What Makes a Better Binder for a Helix-Turn-Helix Protein

The target is a helix-turn-helix protein from Thalassoglobus neptunius, possibly a single domain of it.

Target sequence: MVLQEEFRRIIRSELSRRGMSQRELARRIGITNPTVNQYLTGKICPGLDVVEKFFIALNLPLEFAASKDSTARTDETKTGEA

Starting binder sequence: SSAERVIRQLRFLYRLVSLFIRRKGLSPAFVRRIEREFEREEREFKRIIRRYRGSKDEKAARRELRRRLDDFVRRIDARLEEALEEAEAS

Folding the sequences together gives this model.
Amino acid sequence: MVLQEEFRRIIRSELSRRGMSQRELARRIGITNPTVNQYLTGKICPGLDVVEKFFIALNLPLEFAASKDSTARTDETKTGEA
Amino acid sequence: SSAERVIRQLRFLYRLVSLFIRRKGLSPAFVRRIEREFEREEREFKRIIRRYRGSKDEKAARRELRRRLDDFVRRIDARLEEALEEAEAS
């Protein structure tokens, strides 16, 4: 499953960038550390609701999707400002 | 609200796939193909909801929408796999 592989890649990359442990991520989501490990190694596959919890816990931007239904952000620059 | 939950998941899936497409640099033609597939699927979701609204059986609508969403995820995943293999072969 390409979607599942990309999910795992995104989350692992974000943990590495932040220097955040899987244990800390588990705390933020409200699941066990072994369960996070099982998701990130592909031993179990998350449903879309669980994937969303990972994105929320890491404040990953969901604005890339169809979140522009309200008159959009007034001052959006495309340069990768952090 | 249970049928709305499945539609929210379809829209969340579109956001995920859009992110994946951008990270992989997939072609504009592929982007347009994916957009049309999501538009068609949302229309089908709405048709299913209308059918069951007449019958007042929201639980049946949710079960059918869940099954369709699962099938659609597999279809989109296959489309992404094809596109990645083509990009690597070129």

The structures are computed, and so is every effect reported here, each judged from how a structure prediction model rates the interface; nothing was measured.

Trial 1. Categorise L19V/D77A, made on the starting design: affinity-enhancing, affinity-reducing or affinity-neutral? Result: predicted affinity-reducing, by a wide margin. In the binder's helix 1, L19 packs against the target's F55 and F64, and the shorter V19 keeps no lasting contact. In helix 3, D77 packs against the target's M1, V2 and L3 and hydrogen-bonds to the backbone of V2 and L3; A77 only grazes them. Alanine cannot make that side-chain hydrogen bond, a likely part of the loss, though the pair hides each share. The starting design remains the working design.

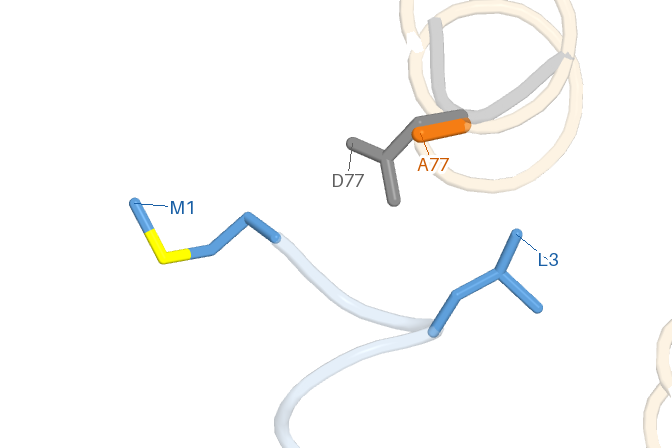
D77A on the binder, with the old side chain gray, the new one orange and the target's M1 and L3 blue; the old binder is laid onto the new pose. The close-ups each come from a single predicted structure, whose polar contacts are dashed; the text follows the consensus of the predictions, so the two can differ.

Trial 2. Does F12Y/K24F cost us anything in predicted binding to the target? Result: yes, the model expects weaker binding. Both residues are in helix 1. F12 packs on the target's L48, V51, E52 and L62; Y12 moves to E52, F55 and P61 as the pose shifts. K24 has a salt bridge with the target's E6, which F24 merely brushes. An uncharged phenylalanine cannot keep that salt bridge, which may contribute. Neither substitution is carried forward.

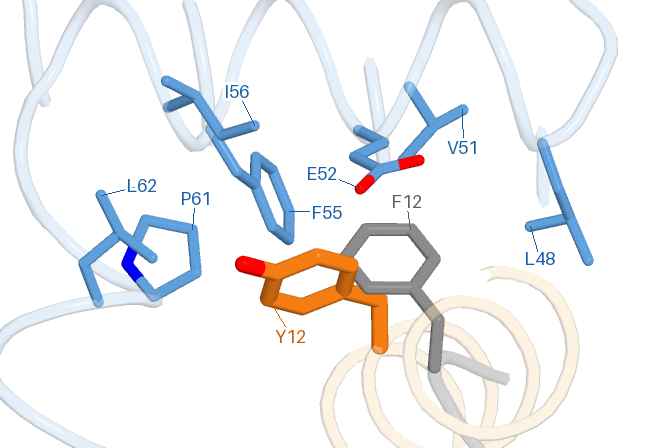
F12Y on the binder, beside the target's L48, V51, E52, F55, I56, P61 and L62.

Trial 3. Would the F12M variant bind the target better or worse than the working design? Result: worse, by prediction. M12 still packs on the target's L48, V51 and E52 but loses L62. The pose shifts: the binder's L13 leaves L48, and its L16 trades F55 for L3. Methionine is greasy but flexible, so holding it still may cost something. F12 stays.

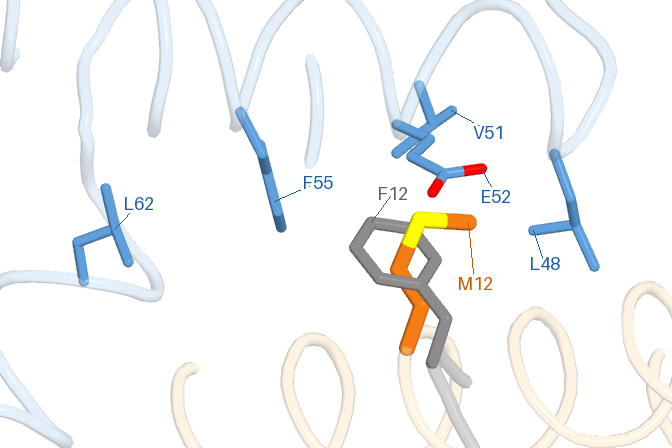
F12M on the binder, beside the target's L48, V51, E52, F55 and L62.

Trial 4. Explain what F12M/R22Y does to the predicted binding of the binder. Result: it impairs it. M12 now packs only on the target's L48 and E52. R22, also in helix 1, rests on the target's F64, while Y22 finds no lasting contact. Lost packing at both positions fits the result, but the pair cannot say how much each matters. The working design is unchanged.

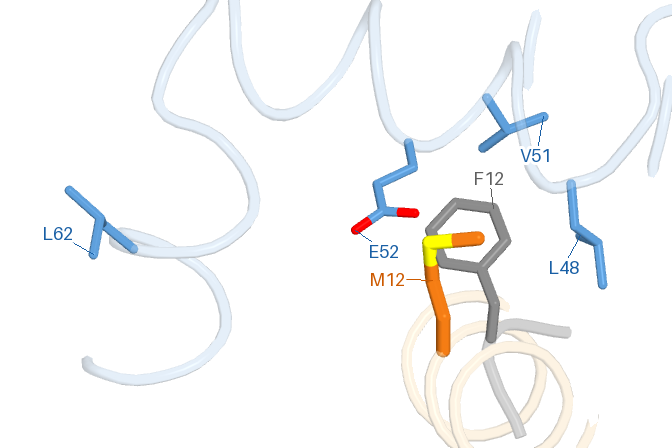
F12M in the paired variant, beside the target's L48, V51, E52 and L62.

Trial 5. Categorise F20I/R51K: affinity-enhancing, affinity-reducing or affinity-neutral? Result: predicted affinity-enhancing. In helix 1, F20 packs on the target's V2 and E6; I20 keeps only E6, and the neighbouring R23 loses its salt bridge with E6. R51, in helix 2, touches nothing on the target, and neither does K51. The contacts do not explain the gain, since more are lost than made. Both substitutions are carried forward into the working design.

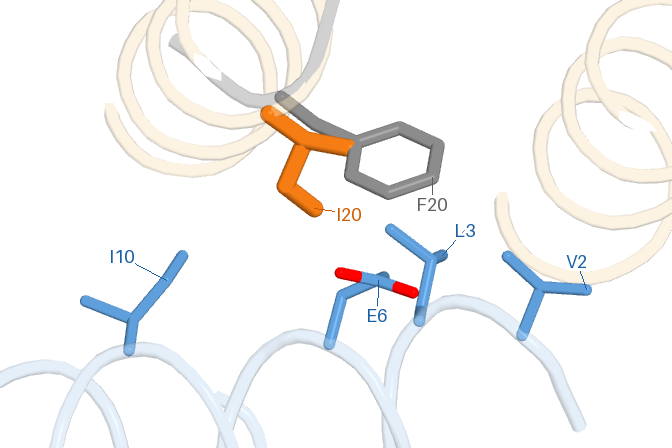
F20I on the binder, beside the target's V2, L3, E6 and I10.

Trial 6. Does Q9E/L69D cost us anything in predicted binding? Result: yes, binding is expected to weaken. In helix 1, Q9 lightly touches the target's L48 and D49; E9 keeps only a light touch on L48. In helix 3, L69 lightly meets L48, and D69 loses it. Both changes bring negative charge towards a greasy leucine, with acidic D49 close by, a plausible reason for the loss. Q9 and L69 stay.

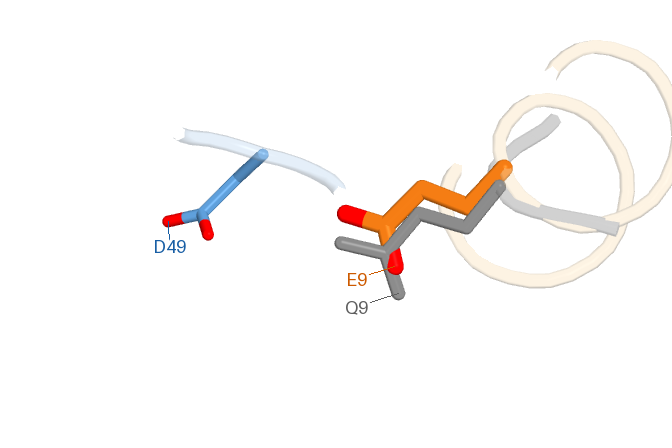
Q9E on the binder, beside the target's D49, with the old binder laid onto the new pose.

Trial 7. Would the I20V variant bind the target better or worse than the working design? Result: neither; the prediction is about the same. V20 still packs on the target's E6. The pose shifts a little, bringing the binder's V17 onto L3 and its L80 and L84 onto V2. Valine is only slightly smaller than isoleucine and just as greasy, which fits the small effect. I20 is kept.

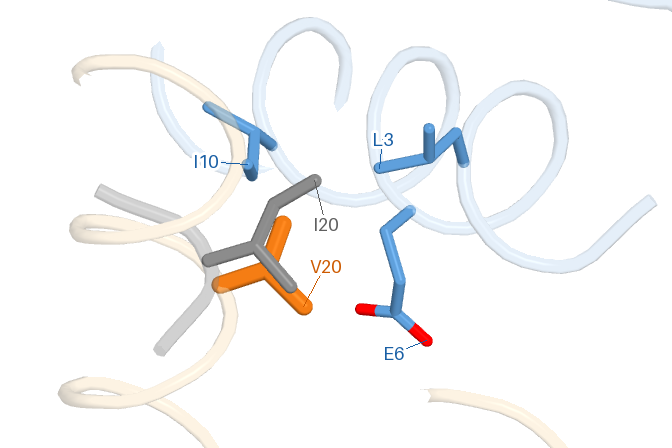
I20V on the binder, beside the target's L3, E6 and I10.

Trial 8. Explain what R15I/I20K does to the predicted binding. Result: it impairs it badly. Before the change, R15 in helix 1 packs on the target's L62 and hydrogen-bonds to its backbone, while I20 packs on E6. Afterwards the model cannot settle on a placement, so there are no new contacts to read. Isoleucine cannot make the arginine's side-chain hydrogen bond, one possible factor, but the pair leaves the blame undivided. Neither change is kept.

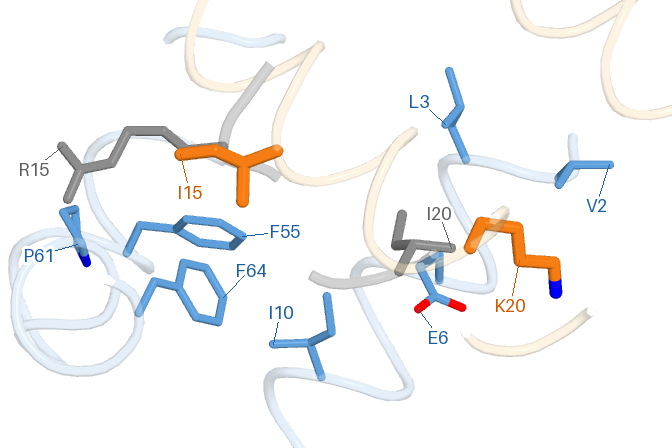
R15I and I20K on the binder, beside the target's V2, L3, E6, I10, F55, P61 and F64.

Trial 9. Categorise L13Q/D77E: affinity-enhancing, affinity-reducing or affinity-neutral? Result: predicted affinity-reducing, and heavily so. L13 in helix 1 packs on the target's L48, and D77 holds M1, V2 and L3 as before. With Q13 and E77 the placement is again unreliable. Glutamate keeps the charge of aspartate but is longer, so it may not fit the same spot; polar Q13 may also be to blame. The working design stands.

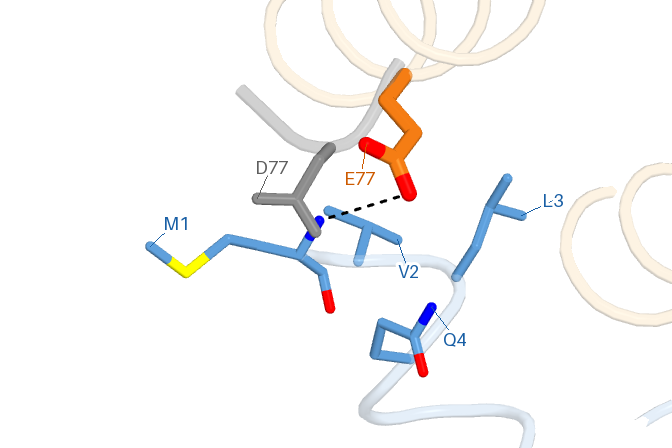
D77E on the binder, beside the target's M1, V2, L3 and Q4.

Trial 10. Does L19T cost us anything in predicted binding? Result: yes, binding is expected to drop. In the working design L19 packs on the target's I10, F55 and F64. T19 only skims F55 and E63, though the shifted pose brings the binder's L16 onto V51. Threonine is smaller and more polar than leucine, so it probably fills this greasy patch poorly. This substitution stands alone, so the loss belongs to it. L19 stays.

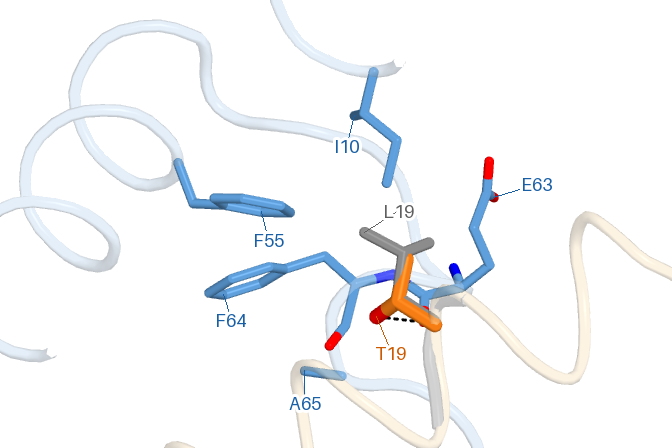
L19T on the binder, beside the target's I10, F55, E63, F64 and A65, with the old binder laid onto the new pose.

Trial 11. Would the V17L/D77M variant bind the target better or worse than the working design? Result: far worse, by prediction. V17 in helix 1 barely reaches the target's L3, whereas D77 packs on M1, V2 and L3 and hydrogen-bonds to the backbone of the last two. No trustworthy placement emerges for L17 and M77. Methionine has no charge to offer at 77, a likely handicap, though V17L is not cleared. Both are dropped.

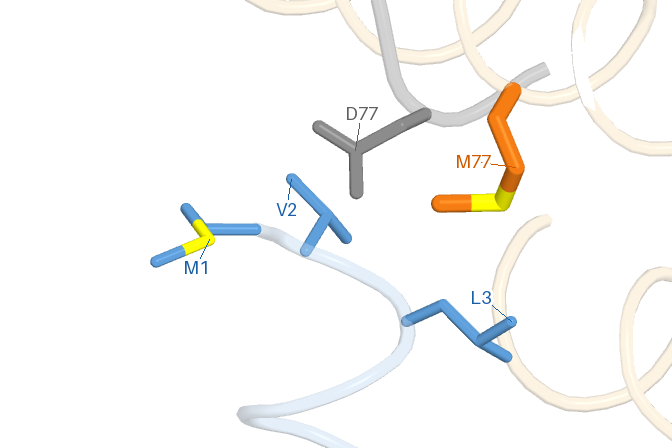
D77M on the binder, beside the target's M1, V2 and L3.

Trial 12. Explain what R23M/E81D does to the predicted binding. Result: it leaves it about unchanged. In helix 1, R23 packs on the target's I10, and so does M23. In helix 3, E81 packs on V2, and so does D81. Preserved packing fits the flat outcome, even with a small shift in pose. The working design keeps R23 and E81.

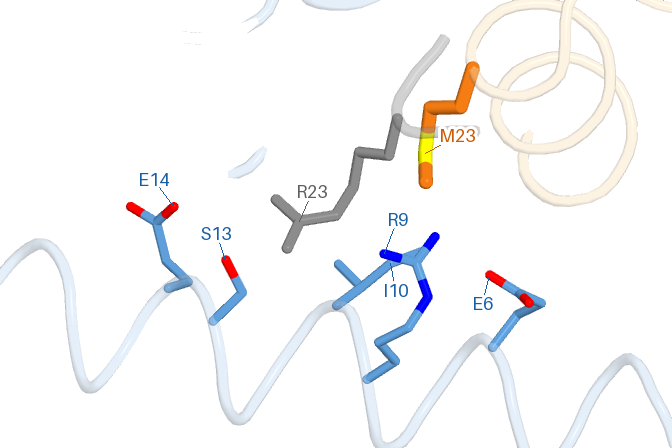
R23M on the binder, beside the target's E6, R9, I10, S13 and E14.

Trial 13. Categorise L19A/R23K: affinity-enhancing, affinity-reducing or affinity-neutral? Result: predicted affinity-reducing. L19 loses its packing on the target's I10, F55 and F64, and A19 only touches L62 and F64 lightly. K23 gives up I10 and sits near R9, a like charge. Alanine is probably too small to fill the space leucine fills, but K23 may share the cost. Neither is adopted.

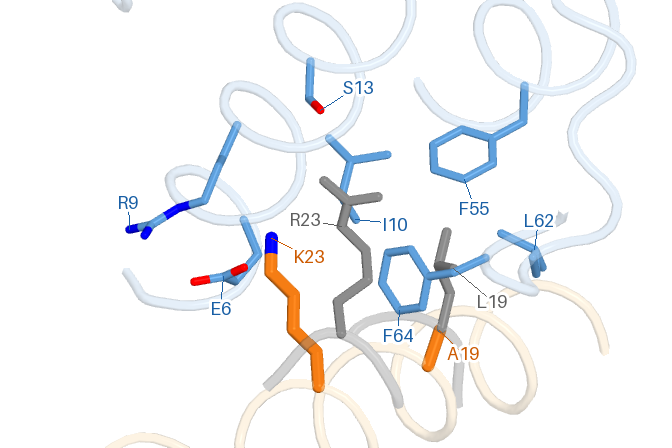
L19A and R23K on the binder, beside the target's E6, R9, I10, S13, F55, L62 and F64.

Trial 14. Does F12V cost us anything in predicted binding? Result: no, it gains binding. F12 packs on the target's L48, V51, E52 and F55; V12 keeps the first three. The pose shifts, and the binder's Q9 gains L48 while L13 and L16 gain L3. Valine is compact and stiffer than methionine, which may be why it suits this spot better. V12 joins the working design.

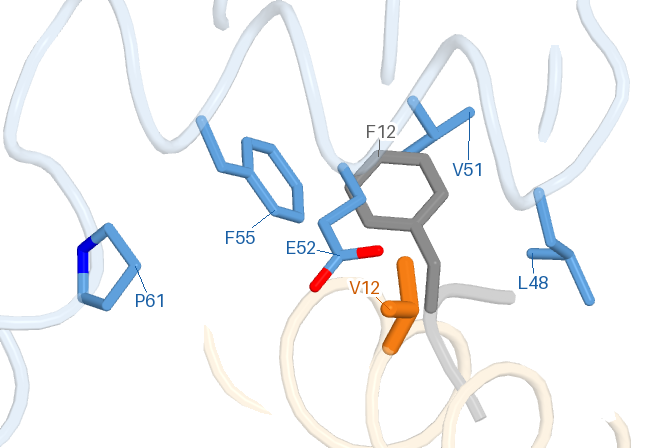
F12V on the binder, beside the target's L48, V51, E52, F55 and P61.

Trial 15. Would the R15D/E42R variant bind the target better or worse than the working design? Result: better, by prediction. D15 packs on the target's F55 and P61, just as R15 does here. E42 in helix 2 touches nothing, nor does R42. Elsewhere, the binder's R8 gains a salt bridge with the target's E52 and L19 gains I10 and L60, while R23 leaves I10. The new salt bridge may help, but the pair does not show which substitution matters. Both are carried forward.

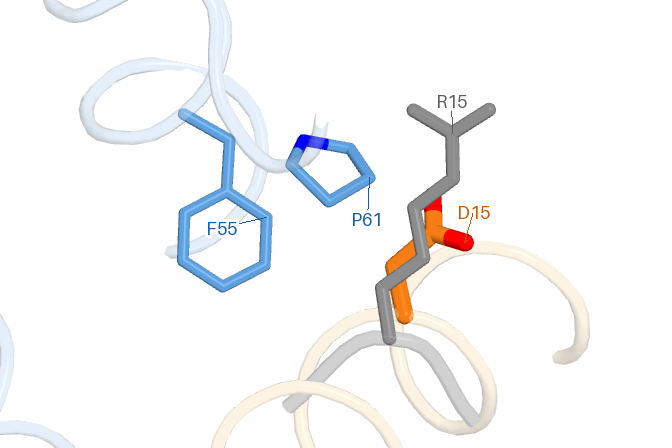
R15D on the binder, beside the target's F55 and P61.

Trial 16. Explain what L16F/I49V does to the predicted binding. Result: it leaves it about the same. L16 in helix 1 packs on the target's L3, F7 and F55; F16 keeps these and adds V51. I49 in helix 2 makes no contact, and neither does V49. The binder's R11 and Y14 gain F64, but L13 loses L3 and D15 loses F55 and P61. Gains and losses may roughly cancel. L16 and I49 stay.

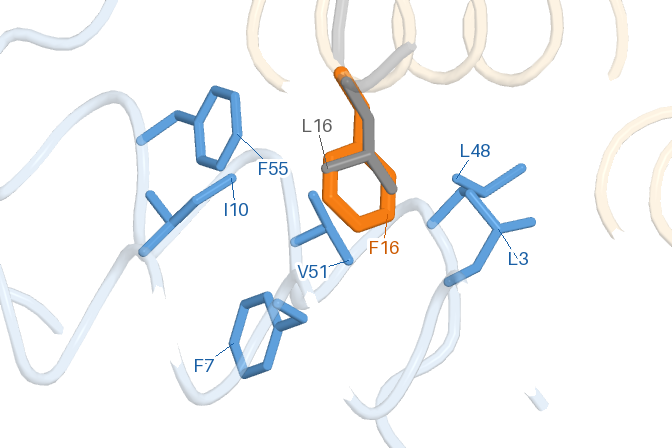
L16F on the binder, beside the target's L3, F7, I10, L48, V51 and F55, with the old binder laid onto the new pose.

The best design overall is therefore the one from trial 15, carrying F12V, R15D, F20I, E42R and R51K. It is predicted to bind far better than the starting design.

Final binder sequence: SSAERVIRQLRVLYDLVSLIIRRKGLSPAFVRRIEREFERERREFKRIIRKYRGSKDEKAARRELRRRLDDFVRRIDARLEEALEEAEAS

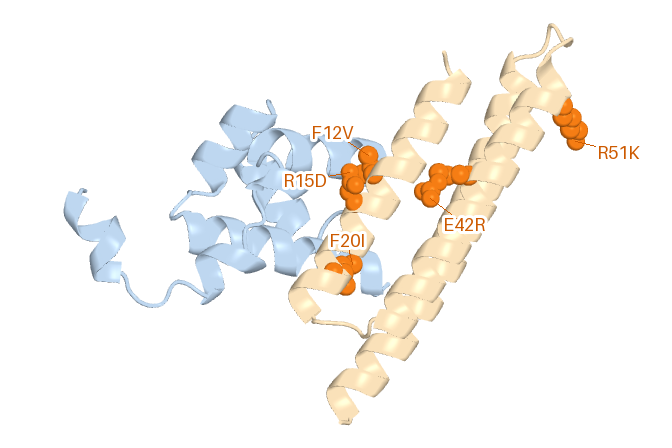
The whole final complex, target pale blue and binder pale orange, with the side chains that differ from the start as orange spheres.

What, then, does this target want from a binder? The predictions favor a greasy face on helix 1. Position 19 needs a leucine to fill the pocket by I10, F55 and F64: threonine alone loses binding, and valine and alanine fare badly in pairs. Position 12 favors compact valine over phenylalanine or methionine. Position 20 accepts isoleucine or valine about equally; lysine there belongs to a failed pair. Position 16 seems to take leucine or phenylalanine.

On helix 3, keep D77 against the target's first residues. Alanine, glutamate and methionine all come with large predicted losses, though always beside a second change. Around the edge, charge should match: K24 pairs with the target's E6 and R8 with its E52. D15 is favored together with R42, without proof of which helps. Avoid shrinking L19, and be wary of acids at 9 and 69 near L48, a caution that rests on one paired trial.